# A minibinder against bacterial arsenate reductase

The target, a bacterial arsenate reductase: MPPADLLVQIFGTKKSADTRKALRFFAERRVKTHFVDLAERAASLGELKRFTQKFGVEAILDRDSKRFADLGLRTALYGEEKWLSILADEPFMLKQPLVRLQNKLCVGVDEKLFKDWLA

The starting minibinder, 92 residues long: EKETIFEKIEKLGKKYLKDKKKRDVFYGLISELYFGDIDFDEGIKKILNVIPPNFPKDELEKILSFIRALVIAAKILGNDEFIQFFLDLLLN

Backbone model:
């Protein structure tokens, strides 16, 4: 049986279809999850930093999000550190879901990758 | 079925940290500690700055000691071996 604390951390919202798909994938396999509901709290800078260190900030910044458009950021020219700081304050500009199992990271839903993580 | 470390922490946060801002900081710090993303002593100092005097420090200390052991093991054993070490530790 999977261990009680083998734990996948998922950042997202229930309104995100991809977030729901990731939650379902791990629930069906009896893998415990820690769901960080971005509607309830923002991801901290430290929580996001591992994703940006591996993938770069552009990989987790949703330039197509409503929040990005609402803040008028289309022409902004910021460095990675500034974008990371913004994303820690603006969770609805994050690509969803952000998924982590220990040092294994994924942006979005990738069920083949998730399956490999659990092999 | 079995309660995860984060489920235990969430219950403690809801019971003893009524200020949502402090509670969210607490949850984020536990997450950073759990994954080894923050220096352990630095994380502990920040946690102590947000918890109230009536927080059950003995239970918190047990959880943090467990997290510290996991972080040390993960750094020594690598990602896949960390998962197995974590499993073995919890099944005792």
């Amino acid at each position: 049986m999977p261990p009680a604390d083998l734990l996948v951390q998922i950042f997202g919202t229930k309104k995100s279809a991809d977030t729901r798909k990731a939650l379902r994938f791990f629930a069906e396999r009896r893998v415990k999850t820690h769901f960080v509901d971005l509607a309830e709290r923002a991801a901290s800078l430290g929580e996001l930093k591992r994703f940006t260190q591996k993938f770069g900030v552009e990989a987790i910044l949703d330039r197509d999000s409503k929040r990005f458009a609402d803040l008028g950021l289309r022409t902004a020219l910021y460095g990675e550190e500034k974008w990371l700081s913004i994303l820690a304050d603006e969770p609805f500009m994050l690509k969803q879901p952000l998924v982590r199992l220990q040092n294994k990271l994924c942006v979005g839903v990738d069920e083949k990758l998730f399956k490999d993580w659990l092999a | 079925e079995k309660e995860t470390i984060f489920e235990k922490i969430e219950k403690l946060g809801k019971k003893y940290l009524k200020d949502k801002k402090k509670r969210d900081v607490f949850y984020g710090l536990i997450s950073e500690l759990y994954f080894g993303d923050i220096d352990f002593d630095e994380g502990i100092k920040k946690i102590l700055n947000v918890i109230p005097p009536n927080f059950p420090k003995d239970e918190l200390e047990k959880i943090l000691s467990f997290i510290r052991a996991l972080v040390i093991a993960a750094k020594i054993l690598g990602n896949d071996e960390f998962i197995q070490f974590f499993l073995d530790l919890l099944l005792n």

The site spans the target's strand residues Q9, H34 and R100, a loop-and-helix stretch from E40 to R50, and the N-terminal segment around D5 and L7. The binder meets it mainly with helix 2, flanked by helices 1 and 4. All structures and binding outcomes here are computed, and none is measured.

Every mutation is in the binder, and each mutant is compared with the template, meaning the best design so far.

## The face of helix 2

What does reversing a charge with E32->R do? The mutant comes out behind in the prediction. E32 hydrogen-bonds to the target's S44 and rests against G46, whereas the arginine version cannot be placed with confidence. A carboxylate probably suits this spot, where a helix begins and the target already carries several arginines.

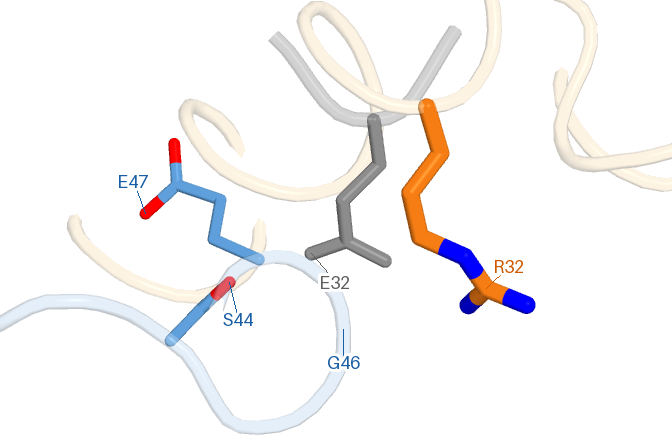
E32->R near the target's S44, G46 and E47, with the old side chain gray, the new one orange and target residues blue. Only one of the repeated predictions is pictured each time, with dashes for its possible hydrogen bonds; only those that persist from model to model count as bonds in the text.

How about shrinking a ring to a small hydroxyl side chain, Y34->S? This is predicted to be neutral, so the template stays. Tyrosine's hydrogen bond to the backbone of the target's D5 disappears, serine finds no lasting partner, and the binder shifts. That bond appears dispensable here.

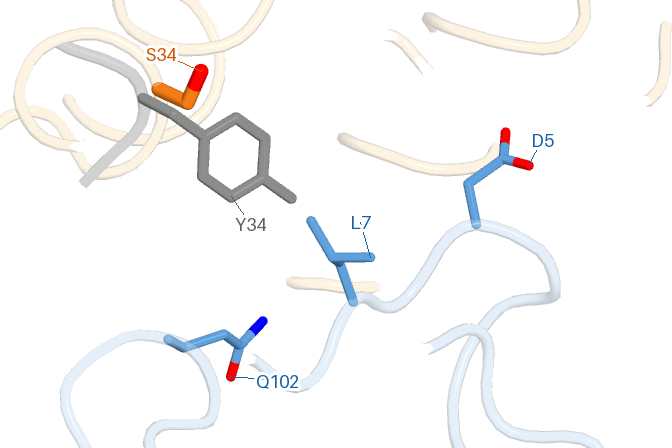
Y34->S with the target's D5, L7 and Q102.

What follows from K20->E, near the start of the helix? It is expected to reduce affinity. Lysine donates a hydrogen bond to the backbone of the target's E40, and the mutant has no reliable pose. Glutamate cannot donate that bond and may also be repelled by E40's side chain.

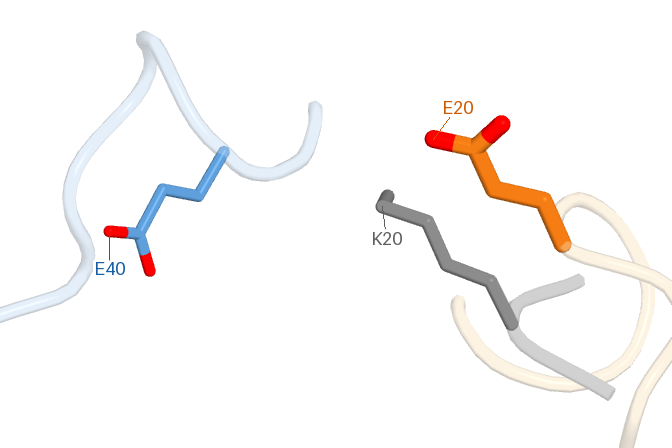
K20->E beside the target's E40.

Where does S31->H leave the design? It is predicted to bind more weakly. Serine hydrogen-bonds to the target's Q9 and E47 while sitting against E47; with histidine, the docking becomes uncertain. Histidine can form hydrogen bonds too, so its size is the likelier problem.

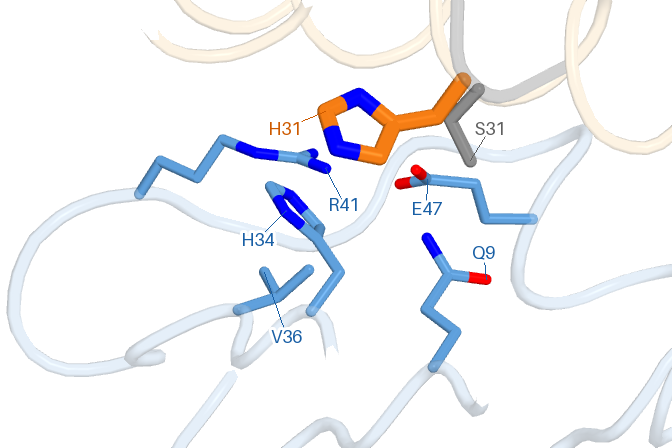
S31->H among the target's Q9, H34, V36, R41 and E47.

## Aromatic side chains and the flanking loops

What happens when Y27->W in helix 2 joins F82->N in helix 4? The pair is predicted to be neutral and is not kept. Tryptophan lies against the target's R41 as tyrosine does, a common pairing of ring and arginine. Asparagine gives up phenylalanine's contact with the target's Q102, which suggests that contact matters little, unless the mutations offset each other.

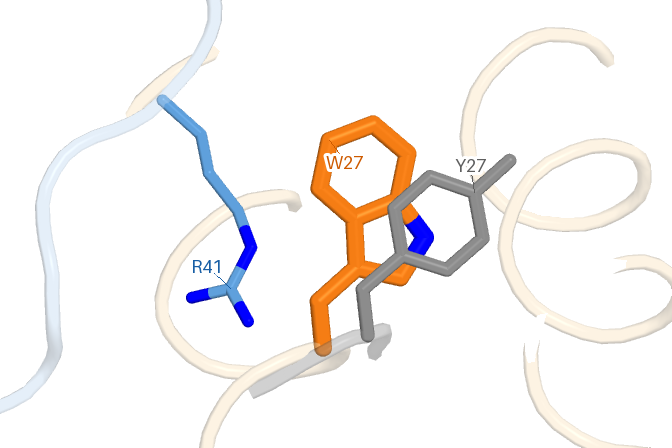
Y27->W against the target's R41.

And D37->W, in the loop after helix 2? The mutant comes out far behind in the prediction. Aspartate forms a salt bridge with the target's R100 and touches R50, while tryptophan yields no dependable complex. Trading a compact negative charge for a bulky ring probably costs both charge pairing and fit.

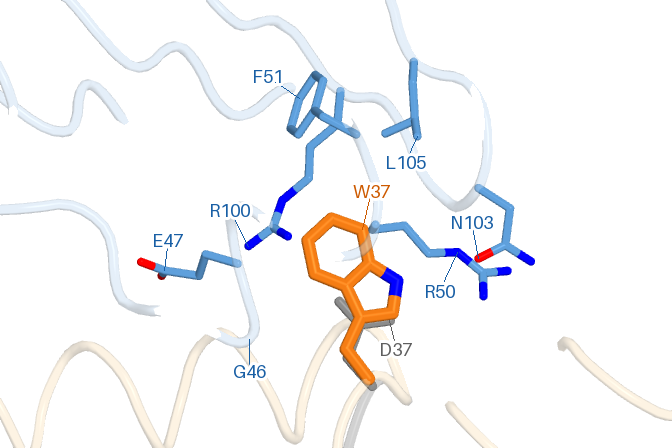
D37->W amid the target's G46, E47, R50, F51, R100, N103 and L105.

How do T4->V, in the N-terminal loop, and K20->R fare together? The combination is predicted to be deleterious. The binder shifts, and valine loses threonine's contact with the target's K32. Arginine keeps the positive charge but only grazes the target's A42, without lysine's bond to E40. Either change could be responsible.

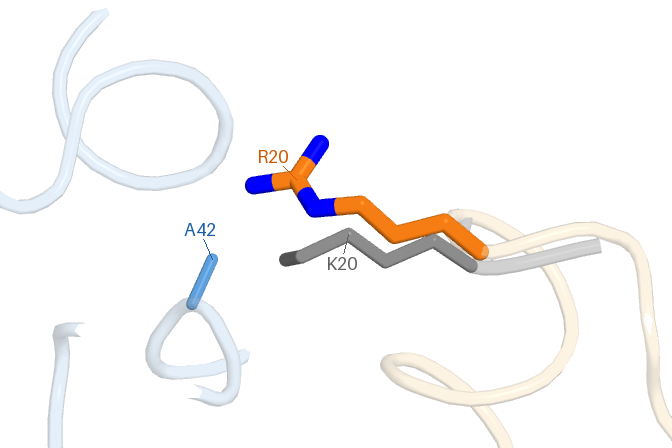
K20->R near the target's A42, with the old binder laid onto the new pose.

What if only a hydroxyl goes, as in Y34->F? Predicted affinity falls. Phenylalanine cannot bond to the backbone of the target's D5, and no clear pose emerges. Since serine loses that bond harmlessly, its loss cannot be the whole explanation. Perhaps a large ring fits here only with a polar tip.

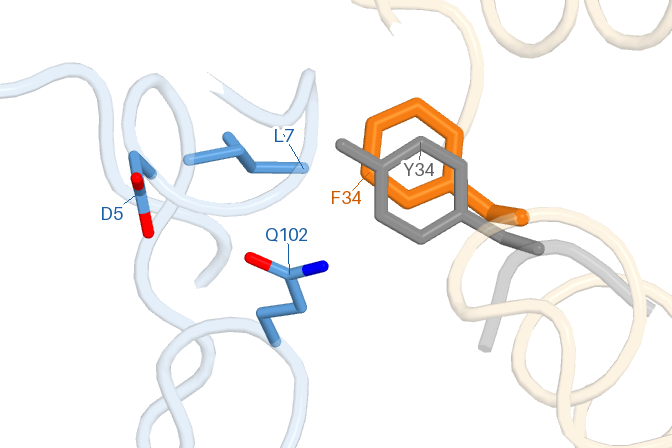
Y34->F with the target's D5, L7 and Q102.

## Helix 4 and the N-terminal end

What does adding a side chain to helix 4 with G78->V do? The mutant comes out ahead in the prediction and becomes the template. Neither glycine nor valine has a persistent target contact, although the pose shifts. The contacts do not explain the gain; valine might stiffen or repack the binder.

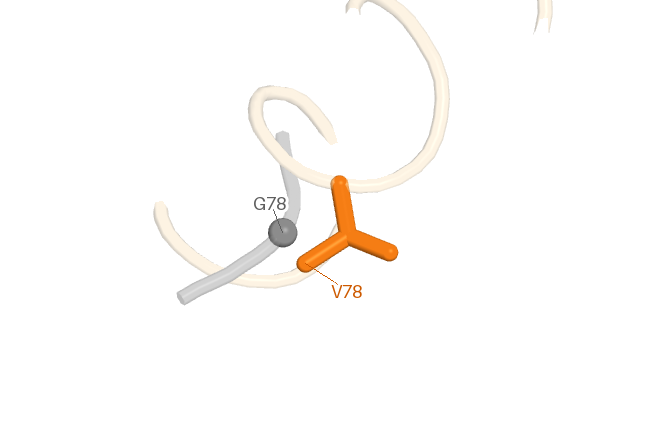
G78->V, with the old binder laid onto the new pose and no target residue close enough to draw.

How does T4->V behave on its own? It is expected to reduce affinity. In this template threonine rests on the target's L7, and valine loses that contact, though the binder's K2 now reaches the target's D5. Threonine and valine have nearly the same shape, so the hydroxyl may help position the loop.

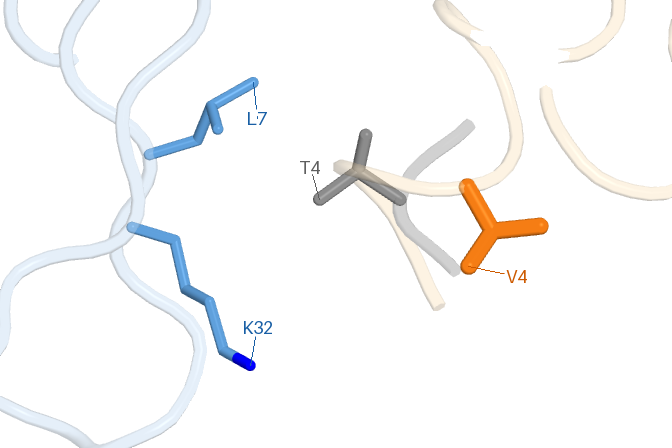
T4->V near the target's L7 and K32.

What about Y34->T with L77->M in helix 4? This mutant is predicted to bind more weakly. Tyrosine by now only brushes the target's D5 and L7, and threonine brushes L7 alone. Methionine reaches the target's M1, where leucine has no steady partner. The binder also shifts, its F35 trading the target's Q102 for L7, so the cost cannot be assigned to one mutation.

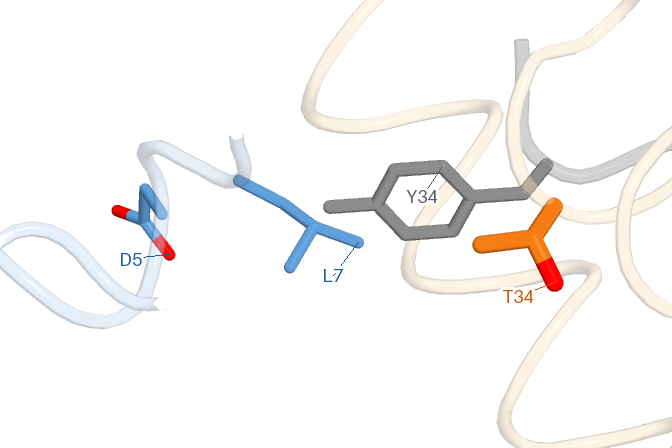
Y34->T beside the target's D5 and L7.

What comes of pairing T4->D with S31->L? The prediction is strongly deleterious. No trustworthy pose remains to replace threonine's contact with the target's L7 or serine's bonds to Q9 and E47. A charge beside a leucine and a greasy side chain among polar partners are both plausible causes.

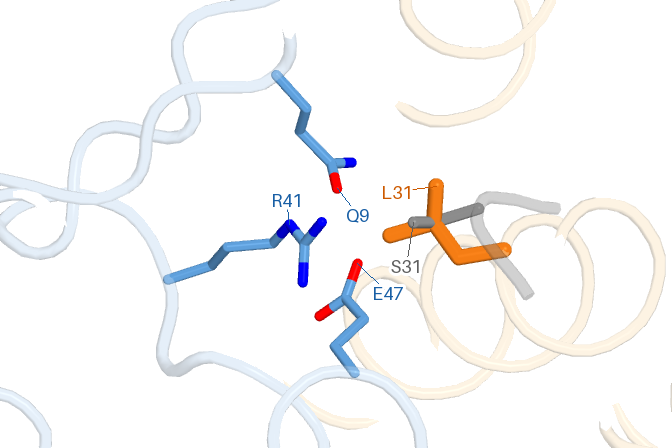
S31->L with the target's Q9, R41 and E47, the mutant laid onto the earlier design's pose.

Now suppose F6->M in helix 1 accompanies Y27->Q: what then? The mutant falls behind in the prediction. Methionine keeps phenylalanine's contacts with the target's L7 and H34, and glutamine stays against R41 while adding a hydrogen bond to it. The binder's T4 also gains the target's K32, and its K14 forms a salt bridge with E40. These gains leave the result unexplained, though flat, rigid rings may pack better than flexible chains.

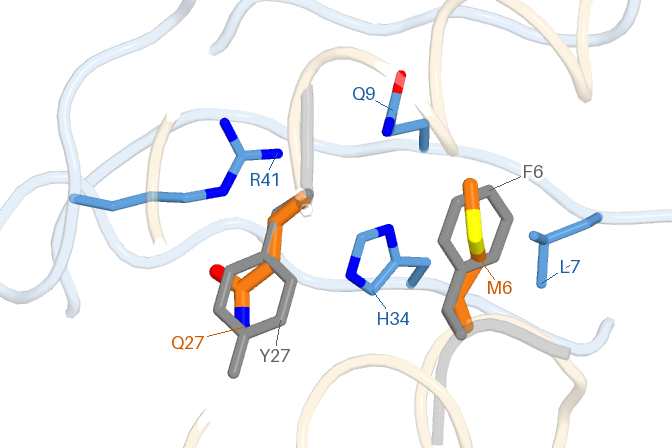
F6->M and Y27->Q with the target's L7, Q9, H34 and R41.

## In and around the middle of helix 2

What is the effect of G28->S? It is expected to enhance affinity, and it joins V78 in the template. Serine, like glycine, only skims the target's R41, S44 and E47. With no new contact to credit, one possibility is that replacing glycine steadies the helix.

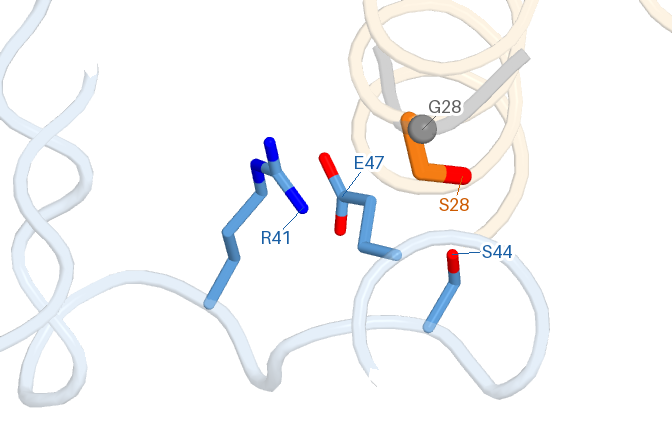
G28->S facing the target's R41, S44 and E47.

Over in helix 4, how do A73->G and I76->R turn out? Together they are predicted to be neutral, and the template is unchanged. Neither position holds onto the target before or after, which may be why such different chemistry is tolerated.

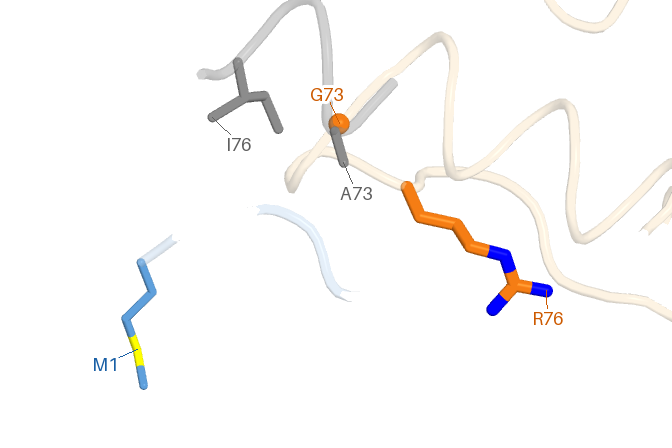
A73->G and I76->R with the target's M1.

What do I30->M and F35->L do together? The pair is predicted to be beneficial and is carried forward. Position 30 stays clear of the target. Leucine keeps phenylalanine's contact with the target's R100 but drops Q9 and Q102. Meanwhile the binder's Y34 bonds to the backbone of the target's D5 and L7, and its F66 settles against D5. The binder may seat better on that segment, though neither mutation is tested alone.

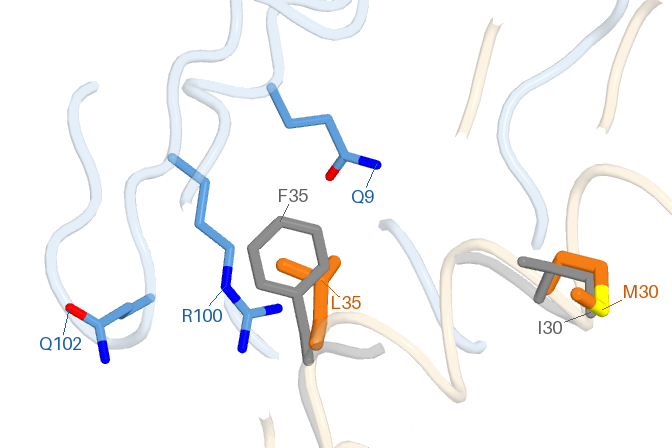
F35->L and I30->M with the target's Q9, R100 and Q102.

Back in the N-terminal loop, what does T4->K bring? Predicted affinity drops sharply. Threonine nestles against the target's L7 and K32, while the lysine mutant has no well-defined placement. A long, positive side chain may be crowded there and repelled by K32.

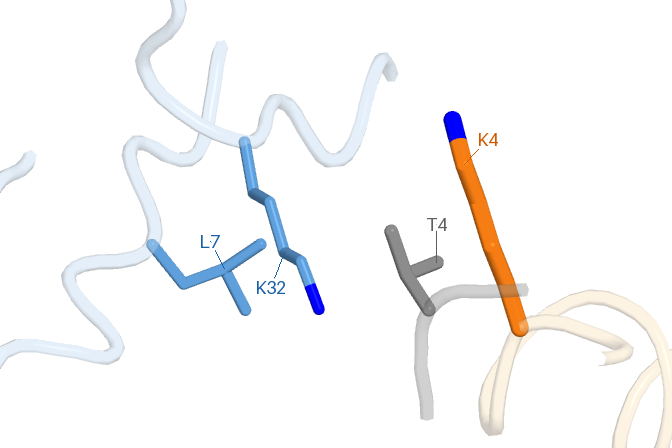
T4->K near the target's L7 and K32.

And what of S31->F? This mutant is predicted to bind much more weakly. A ring cannot make serine's hydrogen bonds to the target's Q9 and E47, and the model finds no convincing arrangement. As with histidine and leucine, there is probably too little room.

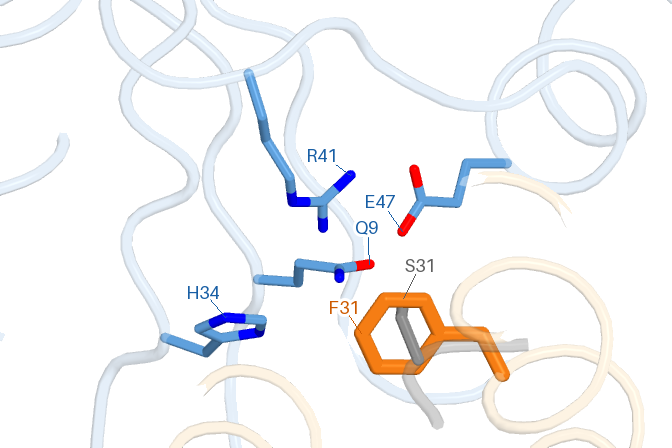
S31->F among the target's Q9, H34, R41 and E47.

## The whole interface

The best design carries G28->S, I30->M, F35->L and G78->V. It has a confidently modelled interface and comes out far ahead of the start in the prediction.

Its sequence: EKETIFEKIEKLGKKYLKDKKKRDVFYSLMSELYLGDIDFDEGIKKILNVIPPNFPKDELEKILSFIRALVIAAKILVNDEFIQFFLDLLLN

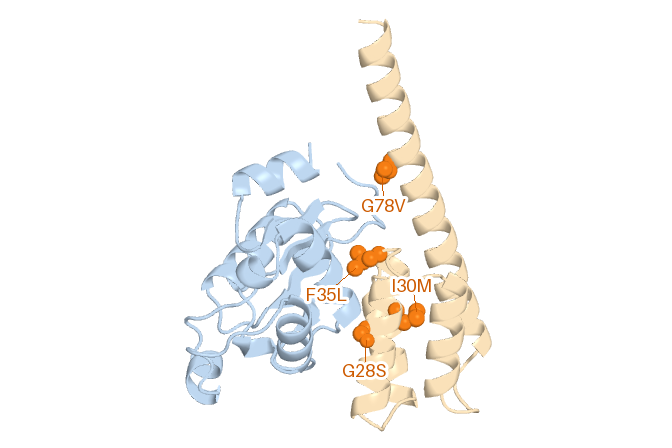
The final complex, with the target pale blue, the binder pale orange and the side chains that differ from the start as orange spheres.

What does this target want from a binder? The predictions favor a polar anchor along helix 2 and the following loop: a small serine at 31 for the target's Q9 and E47, an acid at 32 for S44, an aspartate at 37 for R50 and R100, and a lysine at 20 for the backbone of E40.

Around that anchor they favor threonine at 4 against the target's L7 and K32, and tyrosine at 34 along the backbone of D5 and L7, although serine is tolerated there in the starting design. Paired mutations give more tentative support to rings at 6 and 27, facing the target's H34 and R41, and to leucine at 35, facing R100, together with methionine at 30. Serine at 28 and valine at 78 are preferred to glycine, despite making little or no target contact.

The changes to avoid, on these predictions, are bulk at 31 or 37, charge reversal at 20 or 32, valine or lysine at 4, and phenylalanine at 34.